Engineer: The target is a polymerase beta nucleotidyltransferase domain-containing protein: MISVPLLSQEFAELASERGLVLGVLFGSQATGKTHAQSDIDIGFIAERRLGLREIAELQEELMTKTGYGNIELVDLKNAPPLLLKKVAEEGVLLYEQEVDLFNRFKVYSIKLYMEARPLYKLQGASIQSFIKRHA

The starting nanobody is: QVQLQESGGGLVQAGGSLRLSCAVSGIAVSSAAMYWYRQAPGKQRELVAIIQRRGYTHYADSAKGRFTISRDNTKNTVYLQMDNLKPEDTAVYYCNAKDGFASYWGQGTQVTVSS

Computed backbone of the complex, before any changes:
């Protein structure tokens, strides 16, 4: 069983060193639906966009500092709307640089998801059905 | 025993495409984070793409928009689709599986892109 306080403490320490502004635990560890090989999924936002090597290095550093070998970092600036919604709904805050940053993230993420739902596909299918019925 | 076997490399003209495969035995590809690295002669090995256990993907800037990592859990295989290849993509490509602190490597497959 993982320690959220340990994750939060170690993430916050790296955040000051590496310019991270938000860290959120999500997935099975956040919901408590865990098994022996469950991932530790952490979404992050950084002040500047991090490259692939930098993300991998951060992940390795967190693994080393916490002793957890199954940490996976996800850059929330590059995440699709469905993932952002999941993080917003399930997420446990590890670190925020500014008060209410996670709350603002939640509002944004839910709003973006609602706008990105396949309304055009459904609307298109409904339009085709209407055309067939009234042609 | 965990084994990784890359295939699909070869010689291709600039602008062409190749699909690399990494066949995995001994662990399920869905239970590990899967990585593709490459190493050109005289250069340091560099990370190209990652597919995480949950299926999320990450790419190096040099690969974004041209390369796609994917996996097939039924074949226990990870792929790297490489499109619009350039001479600077010439390298030995290595598959790597990370399962906790354990790390497993394939032997590599040569990709050569002619101008």
């Amino acid at each position: 069983m993982i320690s959220v306080p340990l994750l939060s403490q170690e993430f916050a320490e790296l955040a000051s060193e590496r310019g991270l502004v938000l860290g959120v635990l999500f997935g099975s560890q956040a919901t408590g639906k865990t098994h022996a090989q469950s991932d530790i999924d952490i979404g992050f936002i950084a002040e500047r966009r991090l490259g692939l090597r930098e993300i991998a290095e951060l992940q390795e550093e967190l693994m080393t500092k916490t002793g957890y070998g199954n940490i996976e970092l996800v850059d929330l600036k590059n995440a699709p709307p469905l993932l952002l919604k999941k993080v917003a709904e399930e997420g446990v805050l590890l670190y925020e640089q500014e008060v209410d940053l996670f709350n603002r993230f939640k509002v944004y993420s839910i709003k973006l998801y609602m706008e990105a739902r396949p309304l055009y596909k459904l609307q298109g299918a409904s339009i085709q059905s209407f055309i067939k019925r009234h042609a | 025993q965990v084994q990784l076997q890359e295939s699909g490399g070869g010689l291709v003209q600039a602008g062409g495409s190749l699909r690399l495969s990494c066949a995995v035995s001994g662990i399920a590809v869905s239970s590990a984070a899967m990585y593709w690295y490459r190493q050109a002669p005289g250069k340091q090995r560099e990370l190209v793409a990652i597919i995480q256990r949950r299926g999320y993907t990450h790419y190096a800037d040099s690969a974004k928009g041209r390369f796609t990592i994917s996996r097939d859990n039924t074949k226990n295989t990870v792929y790297l689709q490489m499109d619009n290849l350039k001479p600077e993509d010439t390298a030995v490509y290595y598959c790597n599986a990370k399962d906790g602190f354990a790390s497993y490597w394939g032997q590599g497959t040569q990709v050569t892109v002619s101008s």

Analyst: All structures and binding outcomes here are computed predictions, with no experiment behind them.

Engineer: The first round is R53Q+Y56R. Binder R53 forms a salt bridge with target D39 and contacts N70 and E72, while binder Y56 rests on target V74 and L83. What happens?

Analyst: Predicted binding is far weaker, with no reliable bound arrangement. Losing the salt bridge or the aromatic packing could be responsible, but the paired edits leave that open.

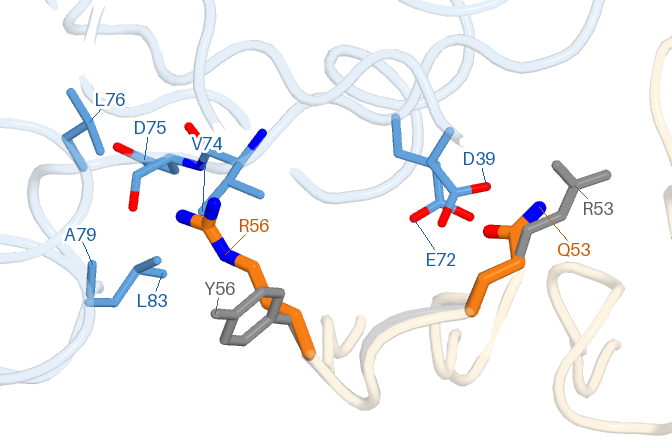
R53Q+Y56R is overlaid on the earlier pose near target D39, E72, V74 and L83, with old side chains gray, new ones orange and target residues blue. Throughout, dashed lines are the polar contacts of just the one model drawn; only those that persist from model to model count as bonds in the text.

Engineer: What about R54K+D99Q? Binder R54 pairs with target D41 but lies near the target's positive K86. Binder D99 has no lasting contact.

Analyst: The modelled interface improves, making this the reference. K54 keeps the bridge to target D41 and adds contact with D39, while Q99 stays unengaged. The shorter lysine may ease repulsion from target K86, though removing the charge at 99 could also contribute.

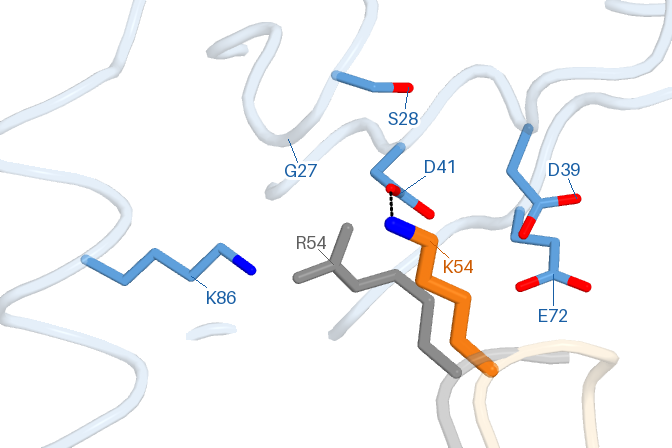
R54K is shown with target D39, D41 and K86.

Engineer: How does H58W+G100W fare? Binder H58 lies against target L52, and binder G100 grazes target M63 and G69.

Analyst: It is predicted to impair binding severely, and no convincing complex emerges. Either tryptophan may be too bulky, or CDR3 may need glycine's flexibility.

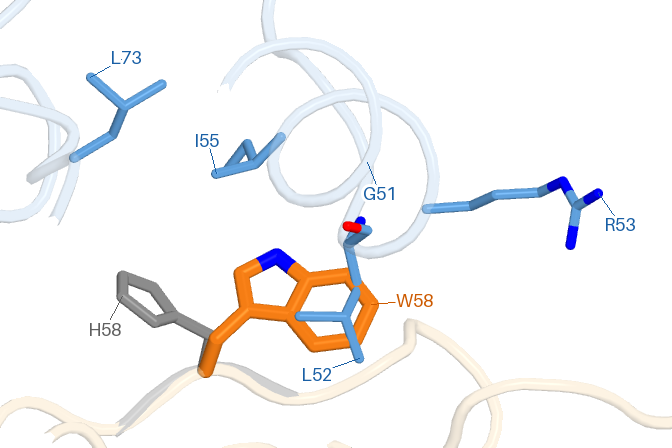
H58W is overlaid on the earlier pose near target L52, I55 and L73.

Engineer: And R53I+F101L? Binder R53 engages target Q37, D39 and E72. Binder F101, in CDR3, covers target M63 and the loop residues G67, Y68 and G69.

Analyst: This variant is predicted to bind much more weakly and has no dependable placement. Isoleucine cannot form a salt bridge and leucine offers less surface than phenylalanine, so either loss could matter.

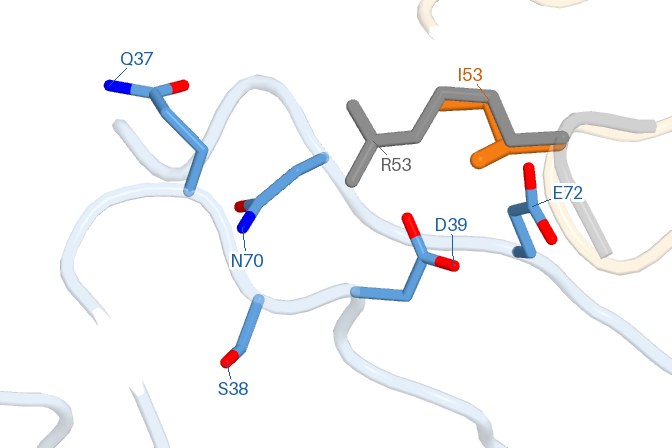
R53I is overlaid on the earlier pose near target Q37, D39 and E72.

Engineer: What does K54W+Y56F do? Both sit in CDR2, with K54 against target D39 and D41, and Y56 against target V74 and L83.

Analyst: The modelled interface deteriorates sharply, leaving the binder's position uncertain. A bulky indole may fit poorly beside the aspartates, although the lost tyrosine hydroxyl cannot be ruled out.

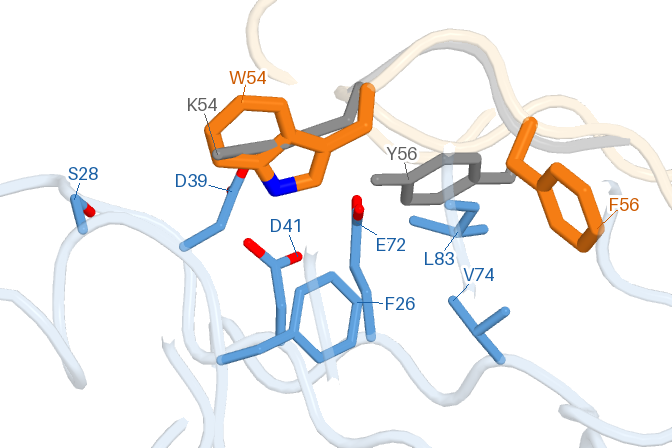
K54W+Y56F is overlaid on the earlier pose near target D39, D41, V74 and L83.

Engineer: Next is Y35W+H58M. Binder Y35, in CDR1, only brushes target Q59, and binder H58 contacts target L52.

Analyst: The pair is predicted to boost binding greatly and joins the reference. W35 rests on the target's helical A56, and M58 meets target I55, V74 and D75. Binder K54 also gains a bridge to target D39 while losing packing against D41. The larger ring and flexible methionine probably fit this largely nonpolar surface better.

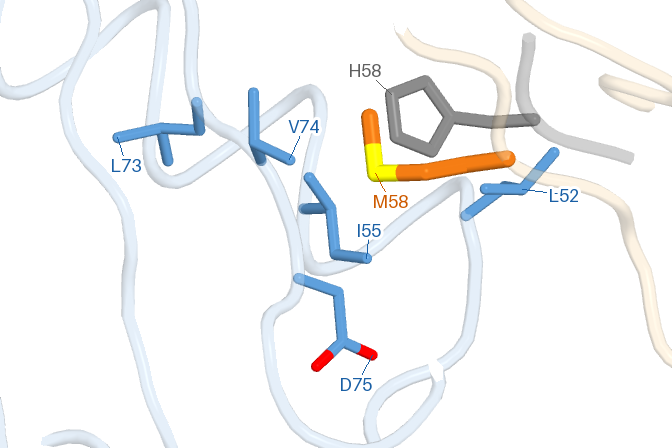
H58M is shown with target L52, I55, V74 and D75.

Engineer: What of K54Y+G100Q? Binder K54 now bridges to target D39 and D41, while binder G100 skims target M63 and G69.

Analyst: Predicted binding is weaker. Y54 reaches target L83 and K86, and its backbone hydrogen bonds to target E72. Q100 meets target G69. These gains may not repay the lost salt bridges and binder Y56's lost contact with target F26.

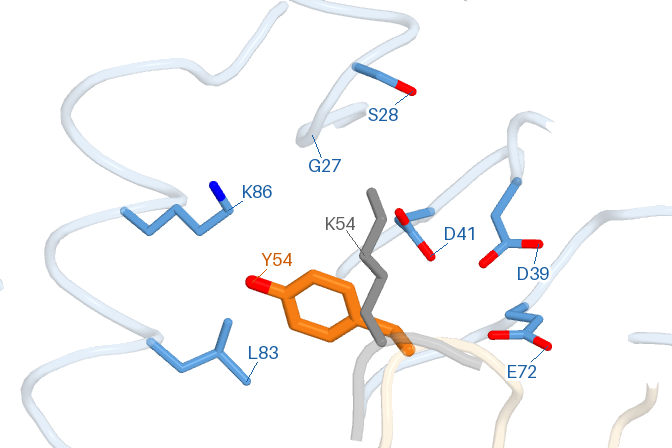
K54Y is shown with target D39, D41, E72, L83 and K86.

Engineer: Consider Q52A+M58H. Binder Q52 lies against target E72 and hydrogen bonds to Q59 and the L73 backbone. Binder M58 touches target I55, V74 and D75.

Analyst: These edits are predicted to diminish binding drastically, with no trustworthy pose. Alanine cannot make those side-chain hydrogen bonds, and histidine is more polar and less pliable than methionine, so both plausibly hurt.

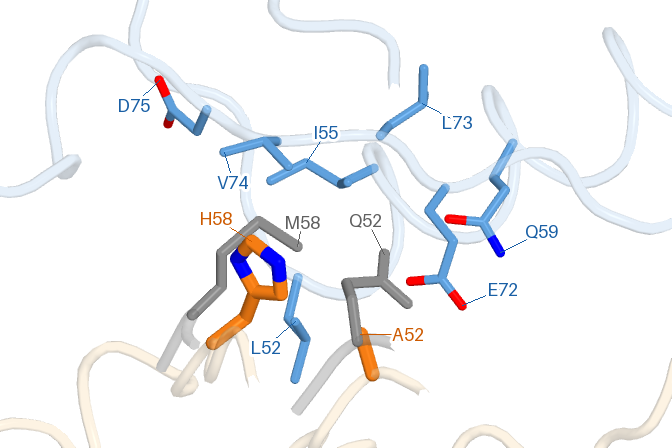
Q52A+M58H is shown with target I55, Q59, E72, L73 and V74.

Engineer: How about W35I+Q52Y? Binder W35 sits on target A56, and binder Q52 engages target Q59, E72 and L73.

Analyst: Predicted binding is much weaker, and the complex is unresolved. Tyrosine may crowd the space where glutamine reaches the target backbone, while isoleucine may fall short of the helix.

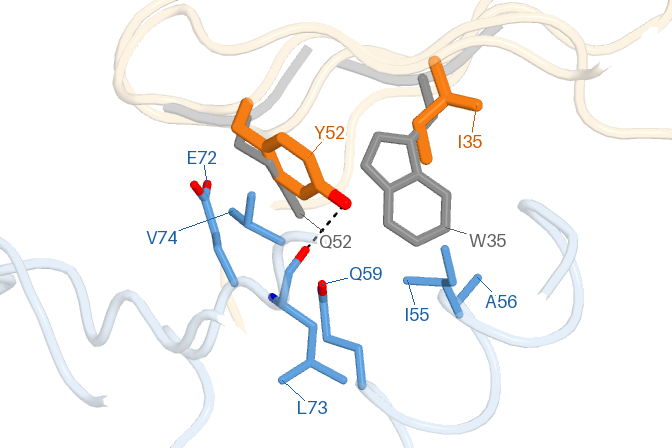
W35I+Q52Y is shown with target A56, Q59, E72 and L73.

Engineer: W35Y+K54R restores two starting residues, replacing the tryptophan on target A56 and the lysine paired with target D39 and D41. What follows?

Analyst: The design is predicted to bind more weakly. Y35 only grazes target A56 and Q59, and R54 bridges to target D41 alone. Looser helix packing and the lost bridge are likely causes.

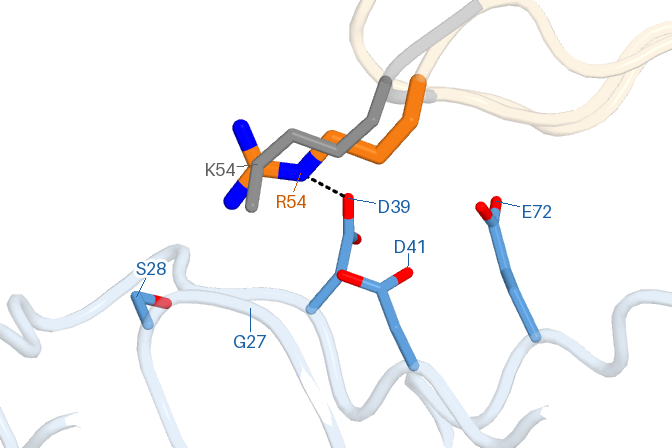
K54R is shown with target D39, D41 and E72.

Engineer: And K54M+G100K? Binder K54 holds the two target aspartates, and binder G100 has only glancing contact with target M63 and G69.

Analyst: Predicted binding is essentially unchanged, so the reference stays. M54 settles against target F26, V74 and L83, with a backbone hydrogen bond to E72, and K100 touches target G69. Nonpolar packing may compensate for the salt bridges, although the second edit clouds the comparison.

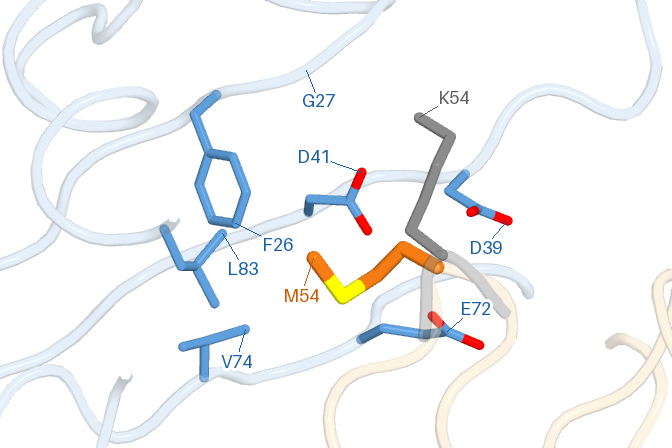
K54M is shown with target F26, D39, D41, V74 and L83.

Engineer: What comes of K54R+M58H? Binder K54 pairs with target D39 and D41, and binder M58 lies on target I55, V74 and D75.

Analyst: The modelled interface deteriorates greatly. R54 touches both aspartates but bridges only to D41, and sits near target K86. H58 contacts target L52 and V74 and hydrogen bonds to the L73 backbone. Since K54R costs less when paired with W35Y, methionine at 58 seems to matter more than tryptophan at 35.

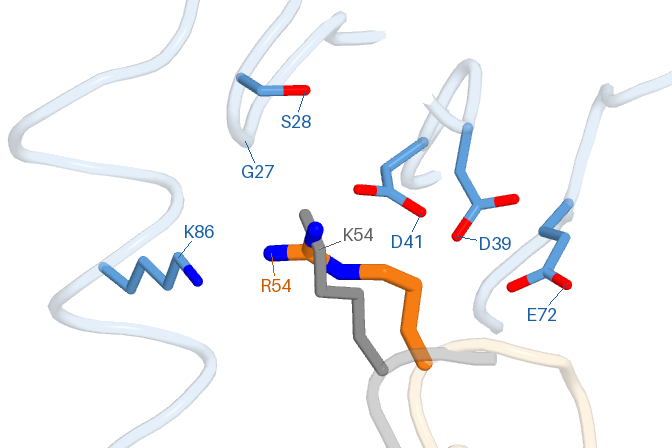
K54R is shown with target D39, D41, E72 and K86.

Engineer: How does R53I+F101L fare on the current reference? Binder R53 contacts target D39 and E72, and binder F101 covers target M63 and G67 through G69.

Analyst: Again it is predicted to impair binding severely, with no credible placement. R53 has no salt bridge in this reference, so its shape or F101's ring may matter beyond any charge pairing.

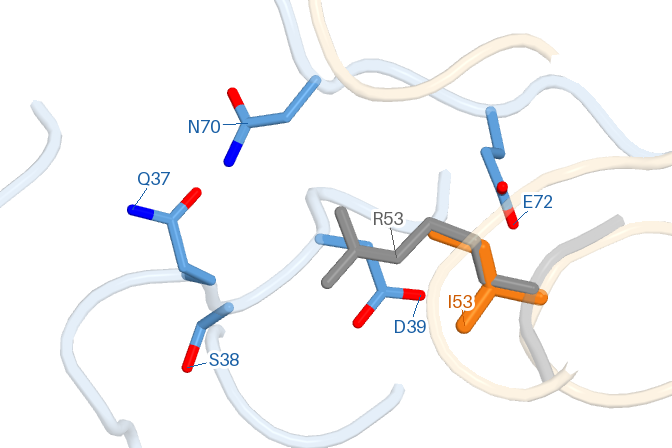
R53I is shown with target Q37, D39, N70 and E72.

Engineer: Next comes Y56R+Y59F+K98R. Binder Y56 rests on target F26, V74 and L83, binder Y59 brushes target L52, and binder K98 has no stable partner.

Analyst: This combination is predicted to improve binding and becomes the reference. R56 retains target F26 and V74 and adds salt bridges to D41 and E72. R98 pairs with target E60, F59 stays marginal, and binder Q52 loses its bond to target Q59. The new charge pairs probably drive the gain. Y56R's presence here also points toward R53Q as the first round's problem, though the surrounding sequence differs.

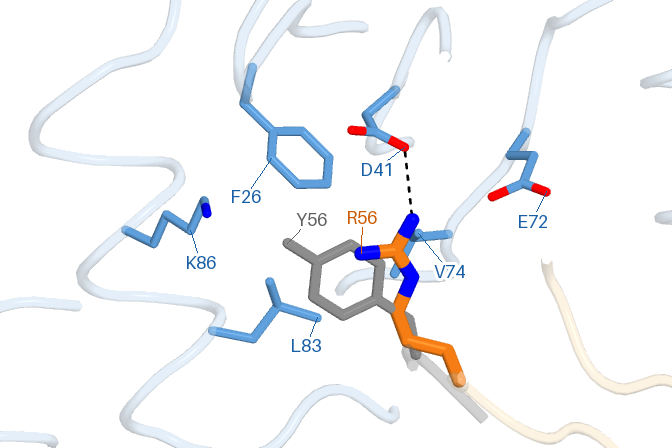
Y56R is shown with target F26, D41, E72 and V74.

Engineer: What about A33T+R53F? Binder A33 just reaches target E72. Binder R53 bridges to target D39 and hydrogen bonds to E72 and the Q37 backbone.

Analyst: Predicted binding is far weaker. T33 gains a hydrogen bond to target E72. F53 keeps its backbone bond to E72 and still touches D39, but loses the salt bridge and the Q37 bond. This polar target loop appears to suit arginine better than a nonpolar ring.

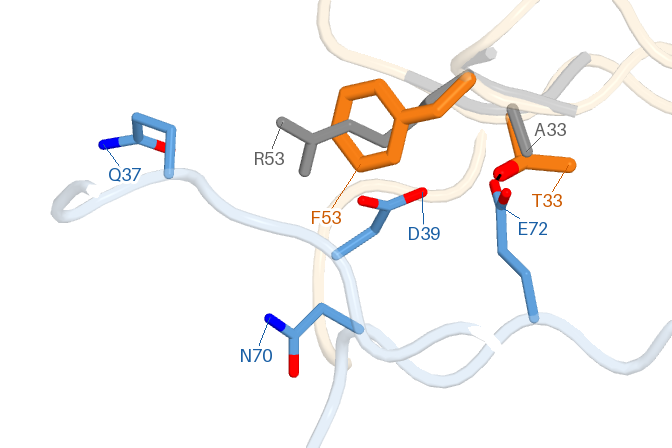
A33T+R53F is shown with target Q37, D39, N70 and E72.

Engineer: And I50V+R98Y? Binder I50 leans on target L52, and binder R98 pairs with target E60.

Analyst: The variant is predicted to bind far more weakly. The shorter V50 hardly reaches target L52, and Y98 trades the salt bridge for contact with target M63. New contacts elsewhere, including binder W35 on target L52, apparently cannot offset those losses.

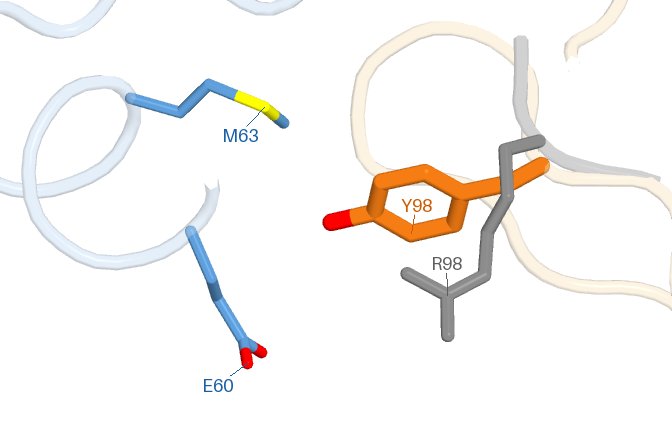
R98Y is shown with target E60 and M63.

Engineer: Which design is best overall?

Analyst: The one carrying Y35W+R54K+Y56R+H58M+Y59F+K98R+D99Q, which is predicted to bind far more tightly than the start: QVQLQESGGGLVQAGGSLRLSCAVSGIAVSSAAMWWYRQAPGKQRELVAIIQRKGRTMFADSAKGRFTISRDNTKNTVYLQMDNLKPEDTAVYYCNARQGFASYWGQGTQVTVSS

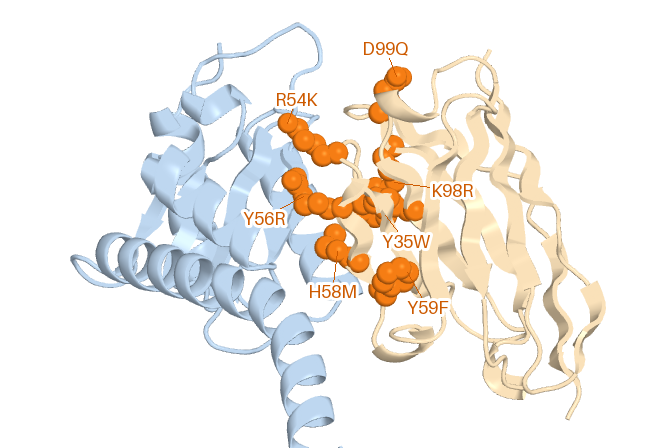
The final complex shows the target in pale blue and the binder in pale orange, with side chains that differ from the start as orange spheres.

Engineer: What does this target want from a binder?

Analyst: The predictions favor positive side chains facing its acidic residues: binder R53 at target D39, K54 at target D41, R56 at target D41 and E72, and R98 at target E60. At 54, lysine seems preferable to arginine, and methionine appears tolerated.

They also favor nonpolar packing, with binder L47, I50 and M58 around target L52, W35 on target A56, and F101 over target M63 and the adjoining loop. Binder Q52 supplies a hydrogen bond to the target's L73 backbone.

On the binder, the predictions discourage replacing Q52 or R53, placing aromatic rings at 54, 58 or 98, and shrinking 35, 50 or 101. Every round combines edits, so these single-position preferences remain inferences.